Client: The target is magnesium-dependent phosphatase-1 from unclassified Betaproteobacteria, possibly one domain of it: MKPYKNKKVIFDLDKTIWNCFDKHKNEIWAKQLVPPFKLESSGNVVDDVGNFCQLRSDVGYFVSEVNSRGIEISFLSVGARLNLPMEFQPSYLLLKKFGLLNFFQGDNKLLYKTARKINFLSDDIFYIFIDDSESVLSDLELKQNVLAIDAKNITTWMGLIKKVDNVLNKID

The starting nanobody is: QVQLQESGGGLVQAGGSLRLSCAASGNISDLYYMGWYRQAPGKEREFVAAISRSGSTYYADSVKGRFTISRDNAKNTVYLQMNSLKPEDTAVYYCASINTDYWGQGTQVTVSS

This is the structural model for those sequences.
Amino acid sequence: MKPYKNKKVIFDLDKTIWNCFDKHKNEIWAKQLVPPFKLESSGNVVDDVGNFCQLRSDVGYFVSEVNSRGIEISFLSVGARLNLPMEFQPSYLLLKKFGLLNFFQGDNKLLYKTARKINFLSDDIFYIFIDDSESVLSDLELKQNVLAIDAKNITTWMGLIKKVDNVLNKID
Amino acid sequence: QVQLQESGGGLVQAGGSLRLSCAASGNISDLYYMGWYRQAPGKEREFVAAISRSGSTYYADSVKGRFTISRDNAKNTVYLQMNSLKPEDTAVYYCASINTDYWGQGTQVTVSS
Repeated sequence: MKPYKNKKVIFDLDKTIWNCFDKHKNEIWAKQLVPPFKLESSGNVVDDVGNFCQLRSDVGYFVSEVNSRGIEISFLSVGARLNLPMEFQPSYLLLKKFGLLNFFQGDNKLLYKTARKINFLSDDIFYIFIDDSESVLSDLELKQNVLAIDAKNITTWMGLIKKVDNVLNKID
Repeated sequence: QVQLQESGGGLVQAGGSLRLSCAASGNISDLYYMGWYRQAPGKEREFVAAISRSGSTYYADSVKGRFTISRDNAKNTVYLQMNSLKPEDTAVYYCASINTDYWGQGTQVTVSS
């Protein structure tokens, strides 16, 4: 059995790392936010028009722990605005405002159109892929080199660190 | 039902200046995040500059320091001051409401050497 060339963690963003709402508390996507952003003492990020986002509890701890293991982290998400450079995309700015951007040093992608996310993966790399979309998760489960994690089923991000460690030990 | 109308385009010598205007009319209450884009022949439309309702500005690297976006909320107008123009700035310039995906019809800017 050939060892994998490398191991990586890939995150979806909306409903995986954060939840965003308009001023009437209806769920919205981060691409609908209007910069600039303000980080409130509550830990919420508020945009220029009263929309707000909440980082999921302890997700920052999980991201930091994965990084400390030397594992490359990136995001792969649908929701780019057309023809807007990455550094001005609302999702990118939001990740930066939550103080998490520096952990995402891999090949980050925001897609304008829906695409099969498995088309962005290599077969010689082992991926831990965290996403809330059932169609994405179903595609990912077809790949032997992918551990697909349903973000809806994460009880604690600390417990997920243990699962990551167990899986990484098995592929040695 | 929002109309965005650009004006101020034209022919200018390299090193010169132009000021583009984008007047908004109709149901303008949702025009928070305004921007300018440009499209040269045979190229994809590219981001130039954006301004939020509160006045925070963002620029593409290729225009930073030369172009200034601003807005006059009393006139419902967004401006792009373009200084030190280069032939590479030649394009149709489009005003856009980024948060609502409304677009103007464009204004031609041609920079001759």

Consultant: All structures and outcomes here are computed predictions rather than measurements, so real binding may differ.

Client: Numbering each chain sequentially, what happens on changing the binder's tyrosine 33 to valine in CDR1 and asparagine 99 to serine in CDR3?

Consultant: The pair is predicted to impair binding. Tyr33 rests against target Pro35, while Asn99 grazes target Val34 and Arg81. The variant cannot be placed reliably, so its contacts are unknown. Losing an aromatic ring against proline may matter, but neither change is isolated.

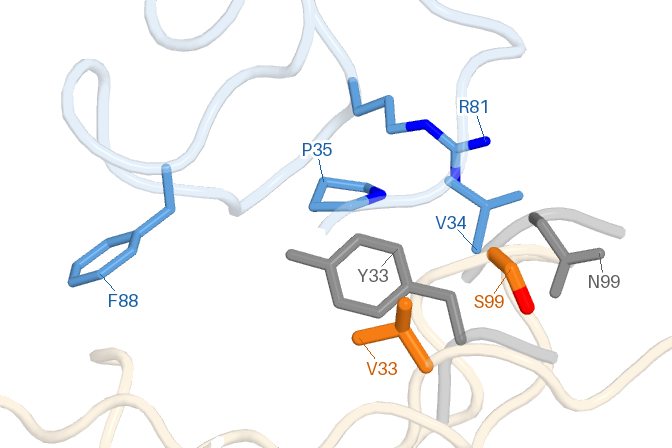
Tyrosine 33 to valine and asparagine 99 to serine near target Val34, Pro35 and Arg81, with old side chains gray, new ones orange and target residues blue. The close-ups each come from a single predicted structure, whose polar contacts are dashed; the text goes by what most predictions agree on, which may be fewer bonds.

Client: What about serine 54 to aspartate in CDR2, with isoleucine 98 to valine in CDR3?

Consultant: The modelled interaction gets weaker, with no dependable pose. Ser54 hydrogen-bonds to target Asp48, and Ile98 lies against target Arg81. Aspartate could repel Asp48, and valine offers less packing surface.

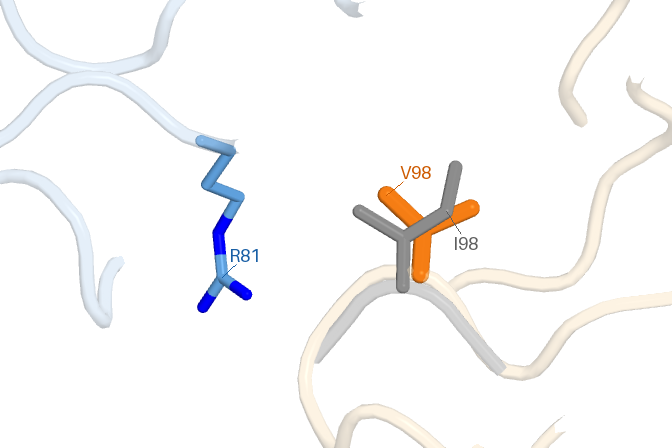
Isoleucine 98 to valine beside target Arg81, overlaid on the earlier pose.

Client: And tyrosine 58 to tryptophan in CDR2?

Consultant: This is predicted to impair binding. Tyr58 meets target Phe88, and the larger ring may not fit there, though the variant's placement is too uncertain to tell.

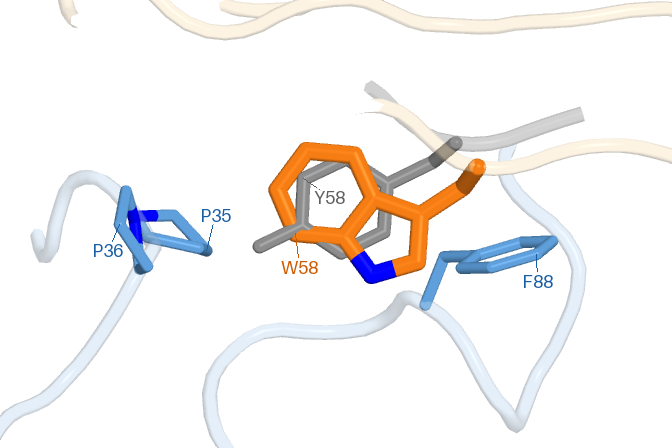
Tyrosine 58 to tryptophan near target Pro35, Pro36 and Phe88.

Client: What does serine 54 to asparagine do?

Consultant: It weakens the modelled interaction and leaves the pose unresolved. Serine bonds to target Asp48 through both backbone and side chain. Asparagine is neutral, so size or hydrogen-bond geometry probably matters here, beyond any charge effect.

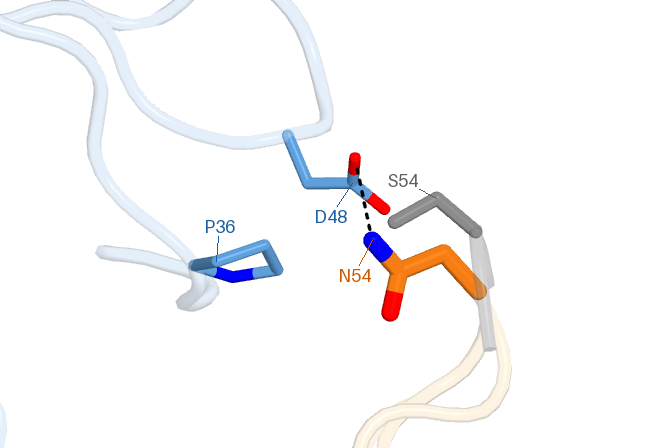
Serine 54 to asparagine near target Pro36 and Asp48.

Client: How about isoleucine 98 to serine?

Consultant: Predicted binding is impaired, and no clear arrangement emerges. Ile98 holds target Arg81 by a backbone hydrogen bond and by packing. Serine could still make that bond, which suggests the nonpolar bulk matters.

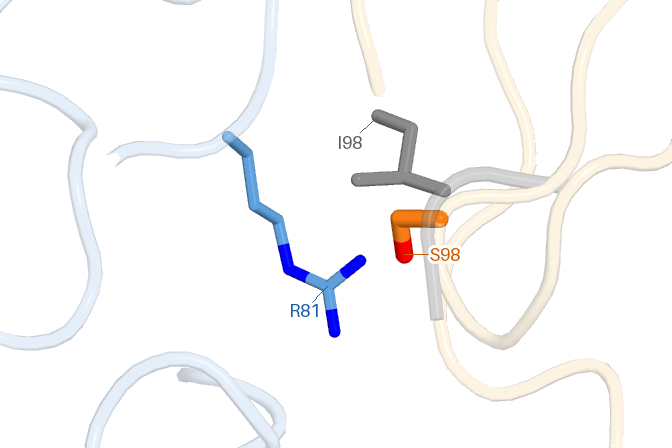
Isoleucine 98 to serine beside target Arg81, superimposed on the earlier pose.

Client: And asparagine 99 to tryptophan?

Consultant: The modelled interaction gets weaker. Asn99 only brushes target Val34 and Arg81, and the variant has no trustworthy pose, so the contacts don't explain this.

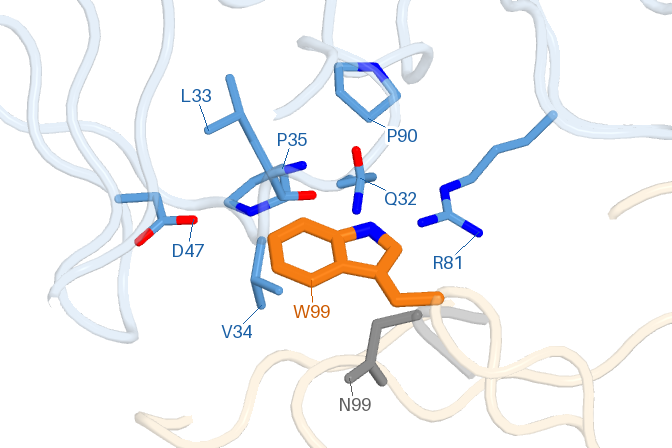
Asparagine 99 to tryptophan near target Gln32, Val34 and Arg81, overlaid on the earlier pose.

Client: What about tyrosine 33 to glycine with arginine 53 to glycine in CDR2?

Consultant: Together they are predicted to impair binding. Tyr33 covers target Pro35, while Arg53 bonds to the backbone of target Asp48 and touches target Val49. Glycines remove both side chains and may loosen the loops, but the new geometry is uncertain.

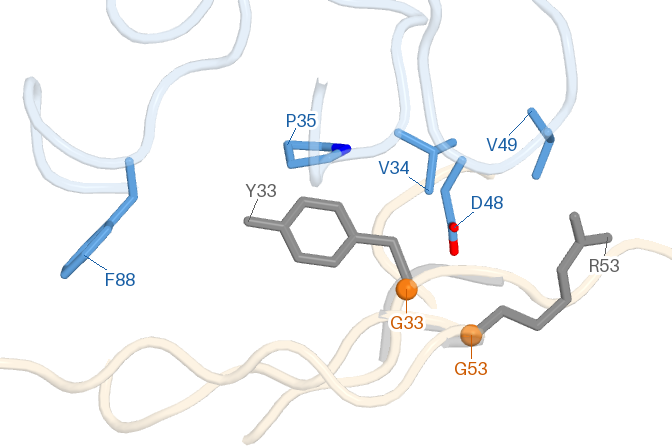
Tyrosine 33 to glycine and arginine 53 to glycine near target Pro35, Asp48 and Val49, set on the earlier pose.

Client: And tyrosine 32 to alanine in CDR1, with asparagine 99 to proline?

Consultant: The modelled interaction weakens, without a credible placement. Alanine probably cannot replace the Tyr32 ring against target Val34 and Val49, and proline may distort CDR3. Either could be responsible.

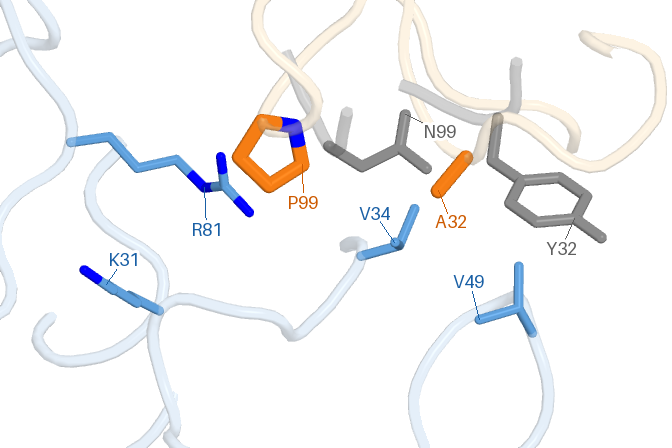
Tyrosine 32 to alanine and asparagine 99 to proline near target Val34, Val49 and Arg81, overlaid on the earlier pose.

Client: What about serine 52 to threonine in CDR2 and aspartate 101 to glutamate in CDR3?

Consultant: These are predicted to improve binding greatly, and both enter the working design. Ser52 only skims the target, whereas Thr52, with its extra methyl, packs against target Pro35. Asp101 has no steady contact, but the longer Glu101 forms a salt bridge with target Arg81 and lies against it and Leu82. Binder Ser56 loses its packing against target Pro36. The credit cannot be divided between the changes.

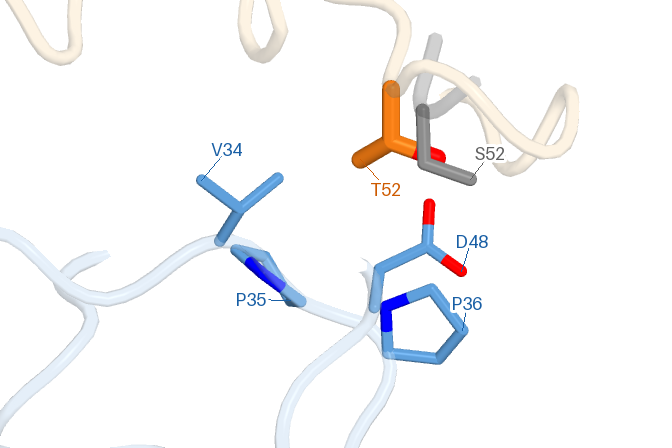
Serine 52 to threonine near target Val34, Pro35, Pro36 and Asp48.

Client: How do arginine 53 to tyrosine and serine 56 to valine fare, both in CDR2?

Consultant: The modelled interaction gets stronger, so both are kept. In the working design Arg53 merely grazes target Asp48, as does its replacement. Val56 settles against target Pro36, which serine hardly reaches. A nonpolar side chain suits a proline ring and is the likelier explanation, though it is not isolated.

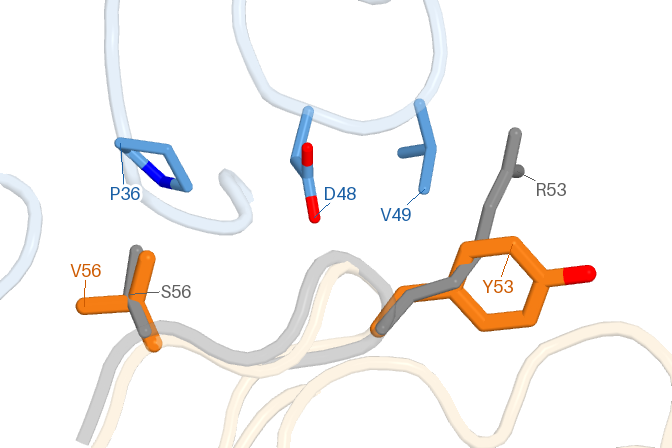
Arginine 53 to tyrosine and serine 56 to valine near target Pro36, Asp48 and Val49.

Client: And tyrosine 59 to leucine in CDR2, with isoleucine 98 to asparagine?

Consultant: This is predicted to impair binding severely, and the working design stays. Tyr59 scarcely meets target Phe88, but Ile98 now packs against target Arg81, Leu82 and Leu84. The variant cannot be positioned with confidence. A polar amide probably suits those leucines poorly, in keeping with the serine result at 98.

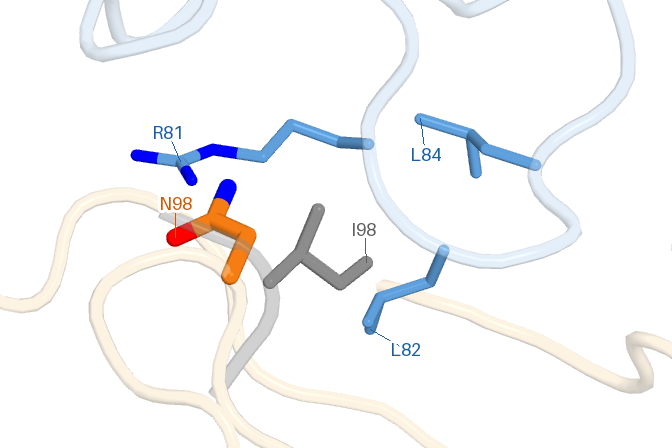
Isoleucine 98 to asparagine near target Arg81, Leu82 and Leu84, superimposed on the earlier pose.

Client: What about tyrosine 33 to tryptophan with tyrosine 58 to phenylalanine?

Consultant: Predicted binding improves, and both join the working design. Trp33 gives up tyrosine's hydrogen bond to the backbone of target Phe88, but spreads from target Pro35 onto Leu84 and Pro90. Phe58 retains the contacts with target Pro35 and Phe88. Elsewhere, binder Ser54 loses its backbone bond to target Asp48, and binder Ile98 leaves target Leu84. Broader nonpolar coverage may outweigh these losses.

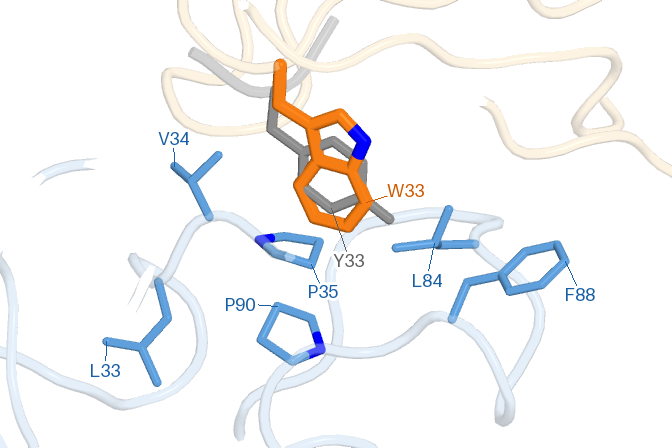
Tyrosine 33 to tryptophan among target Pro35, Leu84, Phe88 and Pro90.

Client: And threonine 52 to serine with phenylalanine 58 to tyrosine?

Consultant: The modelled interaction gets much weaker. Both positions lose target Pro35: Ser52 has no stable contact, and Tyr58 keeps only target Phe88. Enclosing that proline appears important.

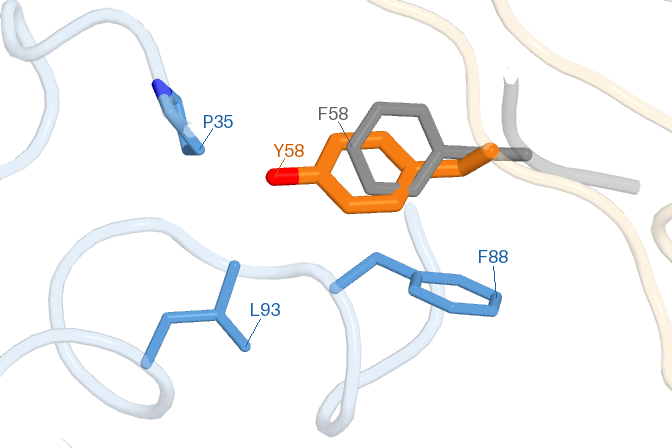
Phenylalanine 58 to tyrosine near target Pro35, Phe88 and Leu93.

Client: What about asparagine 99 to tyrosine and glutamate 101 to phenylalanine?

Consultant: They are predicted to impair binding sharply. Tyr99 keeps asparagine's contact with target Val34 and backbone bond to target Arg81, and adds packing against target Gln32 and Arg81. Phe101 lies against target Arg81 and Leu82, but the salt bridge disappears, as does the backbone bond from binder Arg45 to target Asn83. Extra packing apparently cannot make up for those polar links.

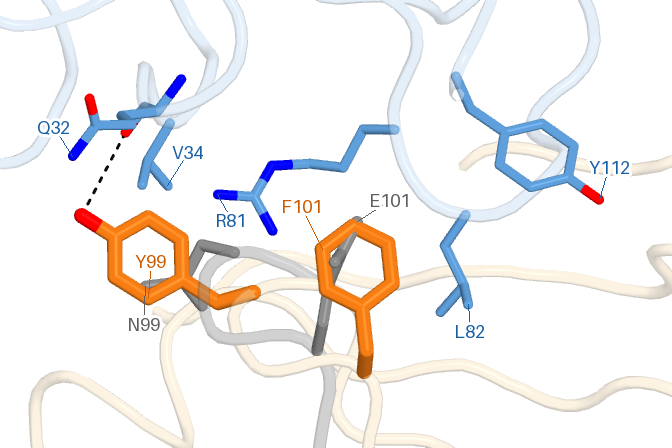
Asparagine 99 to tyrosine and glutamate 101 to phenylalanine near target Gln32, Val34, Arg81 and Leu82.

Client: How about tyrosine 53 to glutamine?

Consultant: Predicted binding is essentially unchanged, and the working design keeps tyrosine. Tyr53 has no lasting contact here, and glutamine only brushes target Asp48 and Val49, so this position seems to contribute little.

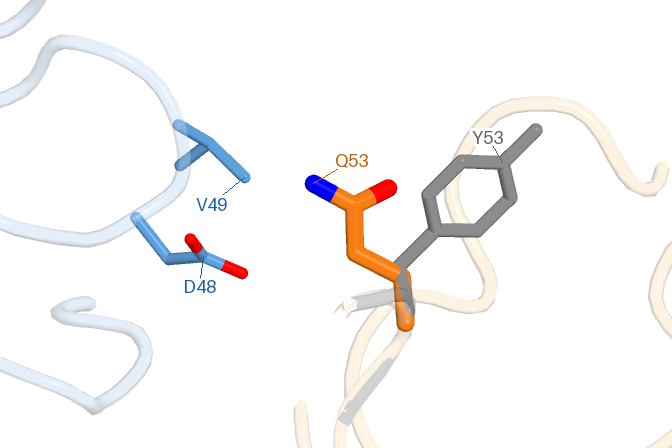
Tyrosine 53 to glutamine near target Asp48 and Val49.

Client: And phenylalanine 58 to tyrosine with glutamate 101 to tyrosine?

Consultant: The modelled interaction becomes far weaker. Tyr58 preserves the contacts with target Pro35 and Phe88, and binder Thr52 gains target Pro36. Tyr101 touches and hydrogen-bonds to target Arg81 but lacks the charge for a salt bridge. That is a plausible cause, although the added hydroxyl at 58 may also cost something.

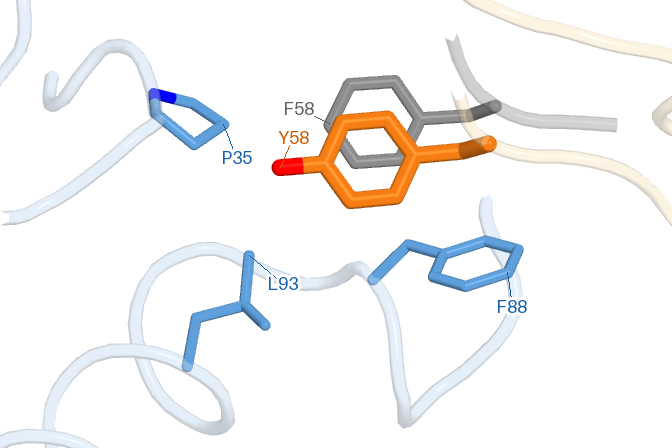
Phenylalanine 58 to tyrosine beside target Pro35, Phe88 and Leu93.

Client: What does alanine 96 to valine in CDR3 do?

Consultant: It is predicted to improve binding and is carried forward. Alanine has no steady contact, and valine only grazes target Leu82. However, binder Tyr37 shifts its packing from target Asn83 to Leu82, and binder Ile98 gains target Leu82 and Leu84. The benefit may be indirect, with valine settling its neighbours against these leucines.

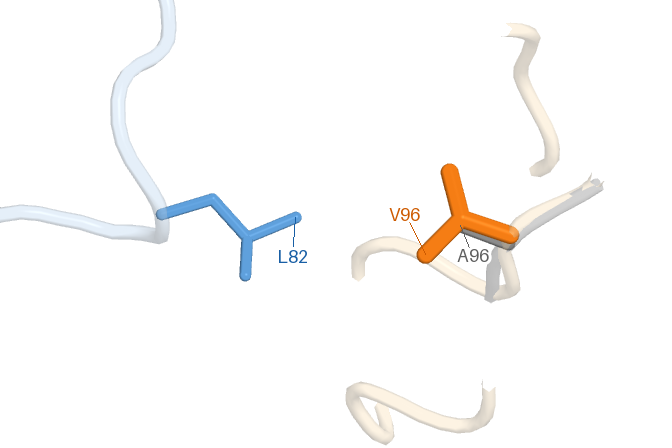
Alanine 96 to valine beside target Leu82.

Client: Which design comes out best overall?

Consultant: The best is the current working design: QVQLQESGGGLVQAGGSLRLSCAASGNISDLYWMGWYRQAPGKEREFVAAITYSGVTFYADSVKGRFTISRDNAKNTVYLQMNSLKPEDTAVYYCVSINTEYWGQGTQVTVSS

It carries Trp33, Thr52, Tyr53, Val56, Phe58, Val96 and Glu101. Its interface is confidently predicted, and its modelled interaction is far stronger than the starting nanobody's.

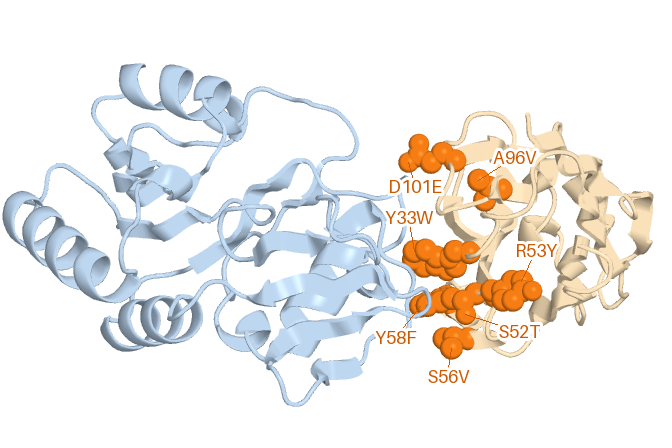
The whole final complex, with the target pale blue, the binder pale orange and side chains that differ from the start as orange spheres.

Client: So what does this target want from a binder?

Consultant: The predictions favor nonpolar coverage of two patches. Around target Val34, Pro35 and Pro36, the binder uses rings at 32, 33 and 58 and compact, branched Thr52 and Val56. Across target Leu82, Leu84, Pro85, Phe88 and Pro90, binder Trp33, Phe58 and Ile98 join framework Tyr37, Phe47 and Trp103, apparently helped by Val96.

They also favor specific polar links: glutamate at 101 pairing with target Arg81 and hydrogen-bonding to target Tyr112, and a small serine at 54 for target Asp48. Binder Tyr37 and Arg45 add hydrogen bonds to target Asn83, while position 53 tolerates tyrosine or glutamine.

Single changes argue against asparagine at 54, serine at 98 and tryptophan at 58 or 99. Less certainly, paired changes argue against removing the rings at 32 or 33, returning to Ser52 or Tyr58, putting an acid at 54, replacing Ile98 with valine or asparagine, or trading the charge at 101 for an aromatic ring.